Student: Which surface of the target, a DUF2835 domain-containing protein, does this nanobody cover?

Target: MKSIVVSLAISAEEFQRLYEGSAKTVFAQSIDGRSIRFPAGILRPFVLHNGVRGTFQINFDEDNRFQSIQRLGG

Starting binder, numbered sequentially along the chain: QVQLQESGGGLVQAGGSLKLSCTASGLISSLNAMGWFRQIARKKREFVASIDSEDGSTNYLDSVKGRFIISRDDAKNTLYLQMNSLKPEDTAVYYCAAWRGDIIIFGEDDADYWGQGTQVTVSS

Structure prediction before any mutation:
């Protein structure tokens, strides 16, 4: 099981464009500086009126298939 | 497995244009992104551009934004890089890369498949 940690600050307006439009992926930087891509849909449980904000751990298998996501501290 | 083959490199004068091609074969339905890296002699490969298979979104190295355009022809299983306004600093071996899975890290050590590279030389 592999993991990566991202810090996200996606506005509600920006997330709506990602989730409802043709762009269904998030391109972001991990806290250790690596560029990553993941499906926007994994963020759905964390959407609030001000968008998606916080630090998240994304867990995935050796074939890079999504397994789980959790908020870290806050 | 997936095989990637680049073509279209060559010698061009500064200000000129080239279009690179990368043809994919094999188990290509497993790929969720494709992209280009380049390697200047004795340096690490640097990310140039990517295109996502699910939504077609693109990302570019800042120094090539506005000059390079990544695109894909699904009928031919071919990835392209249109390189315009070329500078001597763009001289490198250009590599096609591909990624599997949902979670993709765009690092030199993280691509699942690589081509053999094609030389682009931009003379002043």
């Amino acid at each position: 099981m592999k993991s990566i940690v991202v810090s996200l600050a996606i506005s509600a307006e920006e997330f709506q464009r990602l989730y409802e439009g043709s762009a269904k992926t998030v391109f972001a930087q991990s806290i250790d500086g690596r560029s990553i891509r993941f499906p926007a849909g994994i963020l759905r449980p964390f959407v609030l009126h001000n968008g998606v904000r916080g630090t998240f751990q994304i867990n995935f298998d050796e074939d890079n298939r999504f397994q789980s996501i959790q908020r870290l501290g806050g | 497995q997936v095989q990637l083959q680049e073509s279209g490199g060559g010698l061009v004068q500064a200000g000129g244009s080239l279009k690179l091609s990368c043809t994919a074969s094999g188990l290509i339905s497993s790929l969720n992104a494709m992209g280009w890296f380049r390697q200047i002699a004795r340096k690490k490969r640097e990310f140039v551009a990517s295109i996502d298979s699910e939504d077609g979104s693109t990302n570019y190295l800042d120094s090539v934004k506005g000059r390079f355009i990544i695109s894909r022809d699904d009928a031919k299983n071919t990835l392209y890089l249109q390189m315009n306004s070329l500078k001597p600093e763009d001289t490198a071996v250009y590599y096609c890369a591909a990624w599997r899975g949902d979670i993709i890290i765009f690092g030199e050590d993280d691509a699942d498949y690589w081509g053999q590279g094609t030389q682009v030389t931009v003379s002043s």

Tutor: It covers the target strand from Arg34 to Pro39, nearby hydrophobic side chains, and loops around Lys24 and Asn64. All structures and binding effects here are computed, not measured.

Student: Binder Asp102, in CDR3, touches target Pro39 and Arg65 and hydrogen-bonds with Arg37, Asn64 and the Phe66 backbone. How would you characterise Asp102 to Glu?

Tutor: Neutral: predicted binding is about the same, so the starting design stays. Glu loses the Arg65 contact but keeps the hydrogen bonds, suggesting that either acid fits.

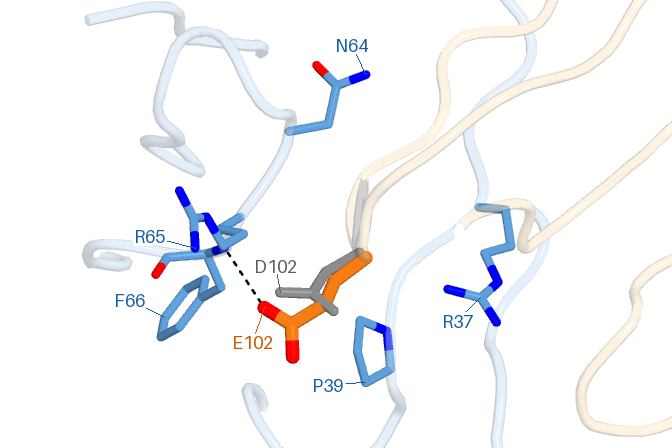
Asp102 to Glu beside target Arg37, Asn64, Arg65 and Phe66, with the old side chain gray, the new orange and target residues blue. Each close-up shows one of several predicted models, with close polar atoms joined by dashes; some don't hold up in repeat predictions, and the text doesn't count them.

Student: Binder Ile104 pairs backbones with target Arg37, while binder Phe106 lies against target Phe27 and Ser35 through Arg37. Is Ile104 to Val with Phe106 to Trp a gain or a loss?

Tutor: Seemingly a large loss, with no reliable binding pose predicted. Trp may be too bulky, but either mutation could be responsible.

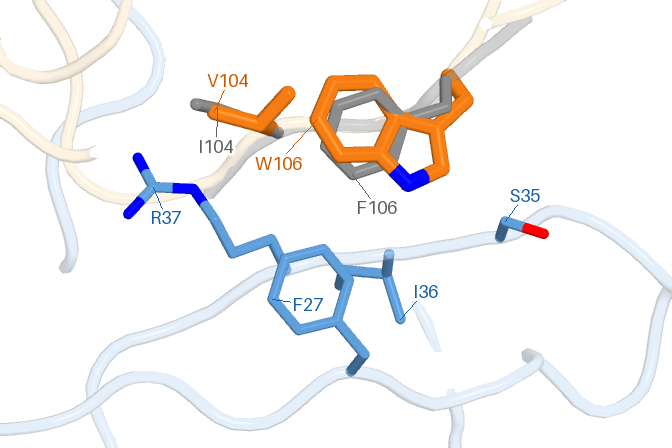
Ile104 to Val and Phe106 to Trp beside target Phe27 and Ser35 through Arg37.

Student: Suppose we mutate binder Asp102 to Gly, removing the side chain that bonds to target Phe66. Is that an upgrade?

Tutor: No, a steep predicted downgrade, without a dependable pose. Gly probably loosens the loop as well as sacrificing that bond.

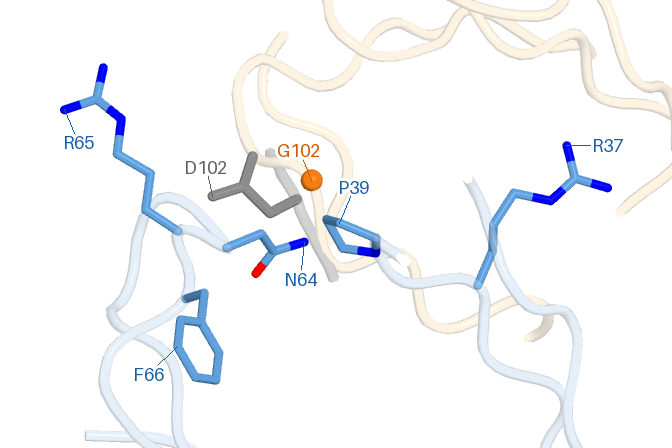
Asp102 to Gly beside target Pro39, Arg65 and Phe66.

Student: Binder Ile103 nestles among target Phe38, Ile58, Phe60 and Phe66. Does Ile103 to Thr improve the design?

Tutor: It appears not; predicted binding worsens greatly, and the binder's placement is uncertain. A smaller, polar side chain likely suits this hydrophobic pocket poorly.

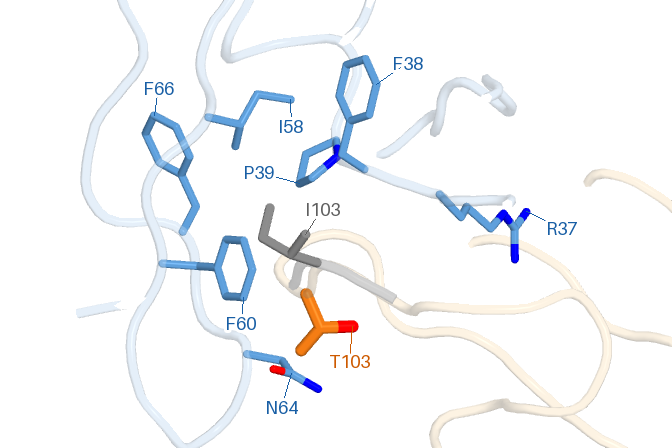
Ile103 to Thr among target Phe38, Ile58, Phe60 and Phe66.

Student: Does binder Ile103 to Tyr in that pocket, with Asn59 to Val where CDR2 touches target Phe27, make association less stable?

Tutor: Yes, much less stable in the prediction, with no convincing pose. Tyr may overfill the pocket, though its effect cannot be separated from Val's.

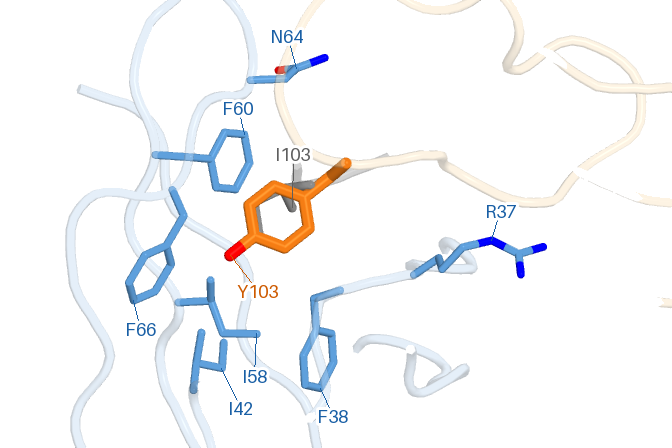
Ile103 to Tyr among target Phe38, Ile42, Ile58, Phe60 and Phe66.

Student: Binder Ile104 rests on target Arg37. What is the effect of Ile104 to Tyr?

Tutor: Unfavourable: predicted binding suffers. Tyr keeps the Arg37 contacts and CDR3 gains others, but binder Glu54 loses its salt bridge to Arg37, and binder Asp55 its hydrogen bonds to target Thr25. The ring may displace CDR2.

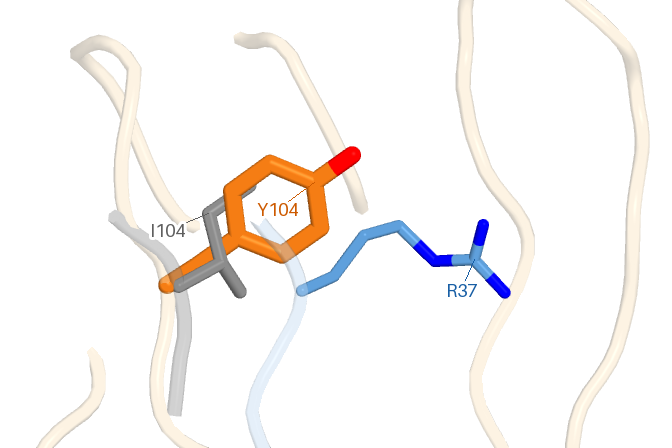
Ile104 to Tyr beside target Arg37.

Student: Back at the binder's contact with target Arg65 and Phe66, is Asp102 to Tyr a gain or a loss?

Tutor: A large predicted loss. Tyr keeps its own backbone bonds but loses the Arg65 contact and the bond to Phe66, which suggests that the acidic side chain matters.

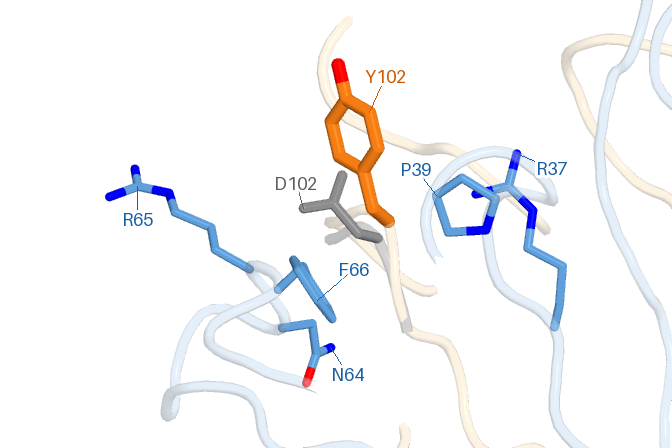
Asp102 to Tyr beside target Pro39, Arg65 and Phe66.

Student: Binder Arg100 only grazes target Asp63 and Asn64, whereas binder Asp102 pairs backbones with Asn64. Would Arg100 to Thr with Asp102 to Pro be an upgrade?

Tutor: No, a predicted downgrade. Thr gains a backbone bond to Asn64, but Pro, though touching target Pro39 and Arg65, makes none of Asp's hydrogen bonds. Its lack of both backbone NH and carboxylate may contribute.

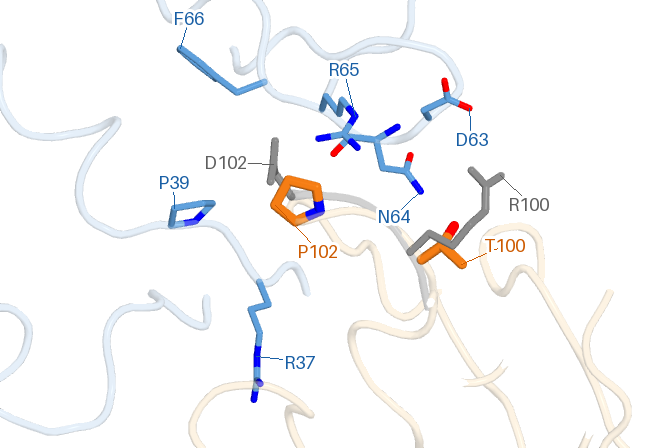
Arg100 to Thr and Asp102 to Pro beside target Pro39, Asn64 and Arg65.

Student: Is the binder improved by Arg100 to Lys at that glancing contact, plus Phe106 to Pro where it pairs backbones with target Ser35?

Tutor: It appears not; modelled binding is far worse, with no trustworthy pose. Pro removes both the aromatic ring and the backbone NH, a plausible cause, although Lys comes with it.

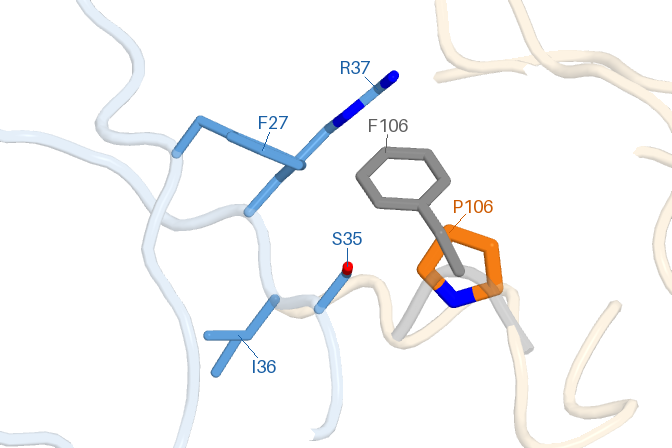
Phe106 to Pro beside target Phe27 and Ser35 through Arg37.

Student: Binder Asn32, in CDR1, brushes target Arg37, much as binder Arg100 brushes target Asp63. Do Asn32 to Arg and Arg100 to Ser destabilise association?

Tutor: No, predicted stability is about the same, and neither is kept. The new Arg finds no steady partner, and Ser remains peripheral. CDR2 loses bonds, perhaps offset by new ones, including a salt bridge from binder Asp110 to target Arg34.

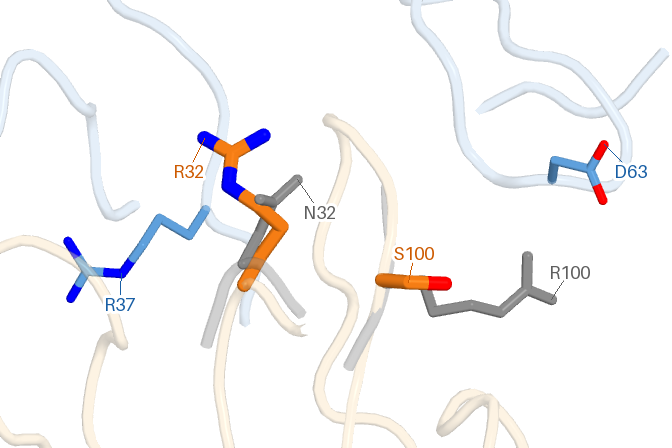
Asn32 to Arg and Arg100 to Ser with target Arg37 and Asp63.

Student: Binder Asp52 forms a salt bridge with target Arg37, which binder Asn32 just reaches. How would you characterise Asn32 to Phe with Asp52 to Gly?

Tutor: Strongly unfavourable for predicted binding. Both new residues merely skim Arg37, which loses its salt bridges to binder Asp52 and Glu54. Leaving its positive charge without these partners probably contributes.

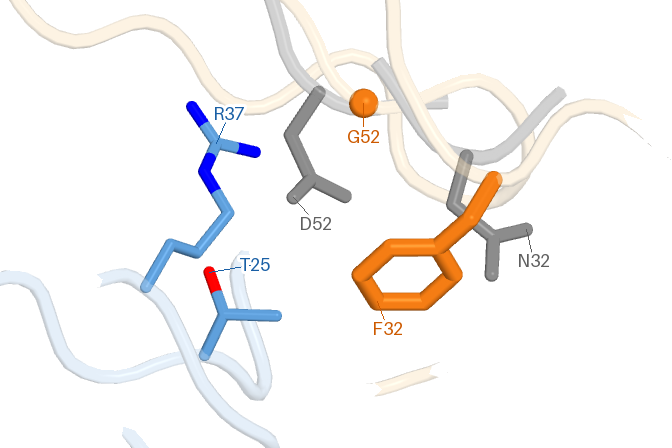
Asn32 to Phe and Asp52 to Gly beside target Thr25 and Arg37.

Student: Take binder Asp102 to Thr, at the bond to target Phe66, with Phe106 to Ser, at the contact with target Phe27. Gain or loss?

Tutor: Seemingly a heavy loss; the prediction settles on no clear pose. An acid and a broad hydrophobic surface disappear together, and either could matter.

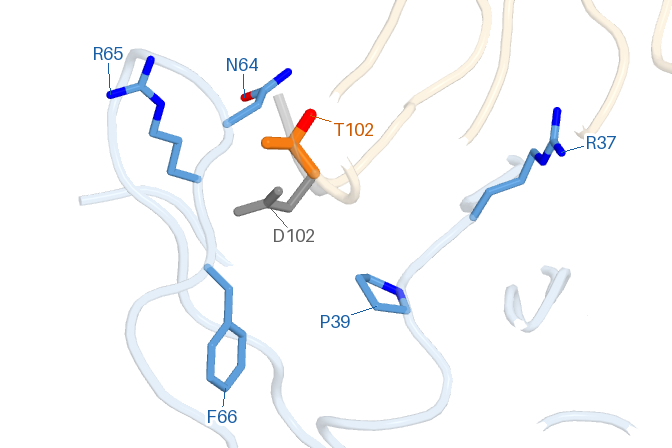
Asp102 to Thr beside target Pro39, Arg65 and Phe66.

Student: Binder Asp55 hydrogen-bonds to target Lys24 and Thr25, and binder Ile105 touches target Ile4 and Arg34. Would Asp55 to Leu with Ile105 to Leu be an upgrade?

Tutor: No, more of a wash in the prediction, so neither is carried forward. Leu55 meets target Ser22 and Ala23, while Leu105 meets target Ile4, Ile36 and Phe60. New packing may compensate for lost hydrogen bonds.

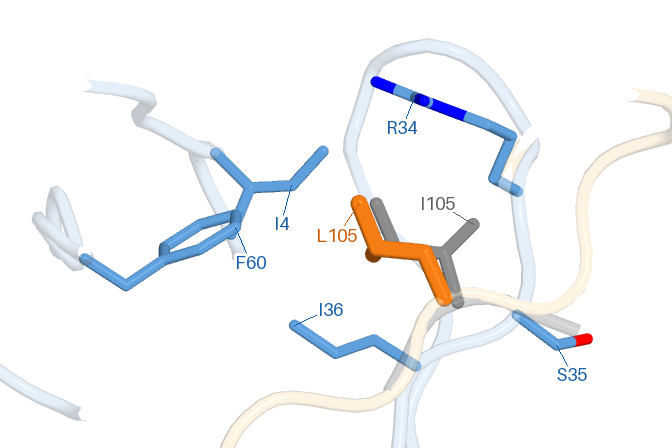
Ile105 to Leu beside target Ile4, Arg34, Ile36 and Phe60.

Student: Does combining binder Asp102 to Gly with Ile103 to Thr, both at contacts with target Phe66, make association less stable?

Tutor: Yes, far less stable as modelled, and the pose is unreliable, as with each alone. A more flexible loop apparently cannot make up for poorer pocket packing.

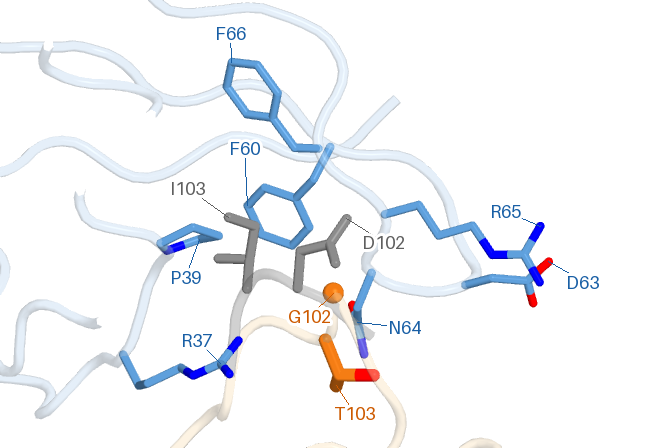
Asp102 to Gly and Ile103 to Thr, laid onto the earlier design's pose, beside target Arg37, Phe60 and Phe66.

Student: Binder Asn32 lightly touches target Arg37, and binder Asp109, in CDR3, has no steady target contact. Do Asn32 to Asp and Asp109 to Ser improve the design?

Tutor: It appears so: predicted binding improves, making this the best design so far. Asp32 still only grazes Arg37, and Ser109 has no steady partner. Binder Gly101 gains a backbone bond to Arg37, while binder Glu54 trades its salt bridge for contact with target Thr25. Extra negative charge near Arg37 may help, but neither mutation is tested alone.

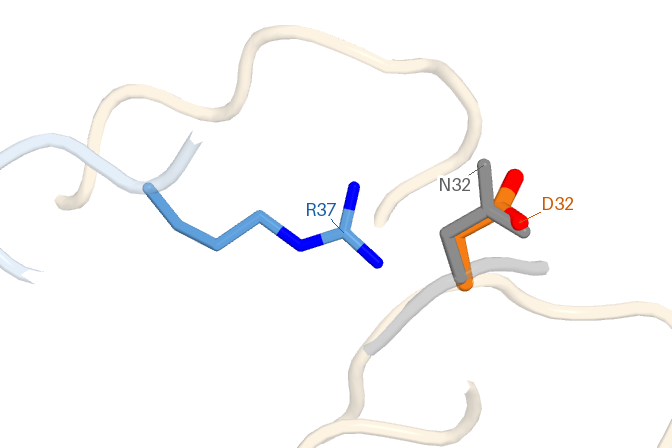
Asn32 to Asp beside target Arg37.

Student: With both mutations kept, what is the effect of binder Ile104 to Tyr, at its contact with target Arg37?

Tutor: Very unfavourable: predicted binding falls far below the best design so far. Tyr holds on to Arg37, but binder Asp55 again loses its bonds to target Thr25, supporting the idea that bulk here disturbs CDR2.

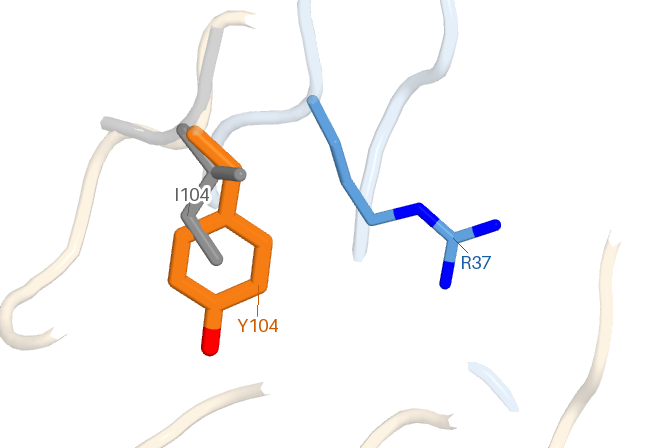
Ile104 to Tyr beside target Arg37.

Student: Binder Asp52 pairs its charge with target Arg37, and binder Asn59 touches target Phe27. Is Asp52 to Leu with Asn59 to Trp a gain or a loss?

Tutor: A predicted loss, so both are dropped. Both new residues lean on Arg37, and Trp keeps Phe27, but the salt bridge goes, as do binder Asp55's bonds to the target backbone. Packing seems a poor substitute for these polar contacts.

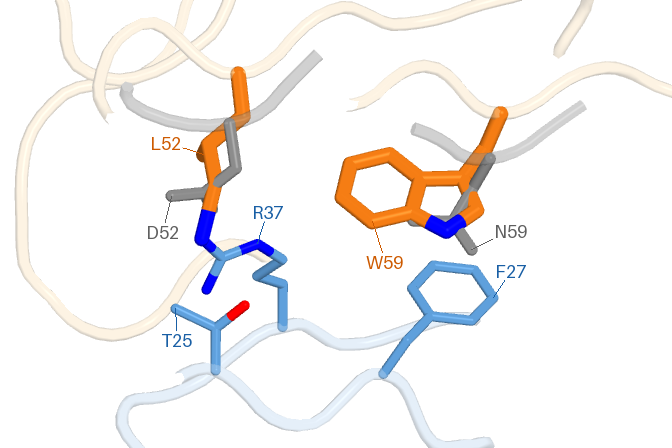
Asp52 to Leu and Asn59 to Trp beside target Thr25, Phe27 and Arg37.

Student: Binder Ala111, in CDR3, makes no lasting target contact. Would Ala111 to Val be an upgrade?

Tutor: Yes, a predicted upgrade, and it is kept. Val makes no steady contact either, so the contacts do not explain the gain.

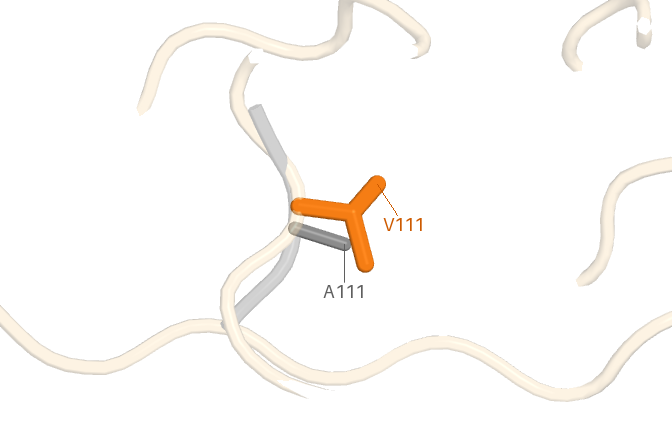
Ala111 to Val, with no target residue close enough to be drawn.

Student: Which design is best overall?

Tutor: The one with Asn32 to Asp, Asp109 to Ser and Ala111 to Val. It is predicted to bind far better than the start, with a confidently modelled interface.

Final binder: QVQLQESGGGLVQAGGSLKLSCTASGLISSLDAMGWFRQIARKKREFVASIDSEDGSTNYLDSVKGRFIISRDDAKNTLYLQMNSLKPEDTAVYYCAAWRGDIIIFGESDVDYWGQGTQVTVSS

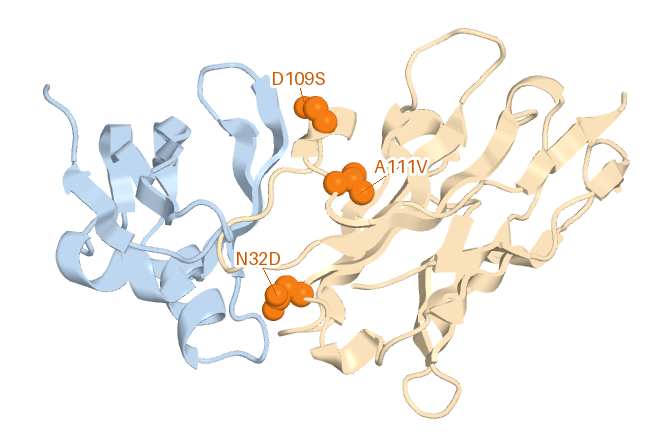
The whole final complex, with the target pale blue, the binder pale orange and side chains that differ from the start as orange spheres.

Student: What does this target want from a binder?

Tutor: The predictions favour a CDR3 that pairs backbones with target Ser35, Arg37 and Asn64. On the binder, they favour an acid at 102 to bond with the target's Phe66 backbone, Ile103 in the hydrophobic pocket, Ile104 against Arg37, an aliphatic residue at 105, and probably Phe106, which is only ever mutated alongside another residue. Binder Asp52 appears worth keeping opposite Arg37, with the same caveat.

They disfavour Gly or Tyr at 102, Thr at 103 and Tyr at 104. The predicted gains come from leaving that core intact and changing residues with little or no direct contact with the target.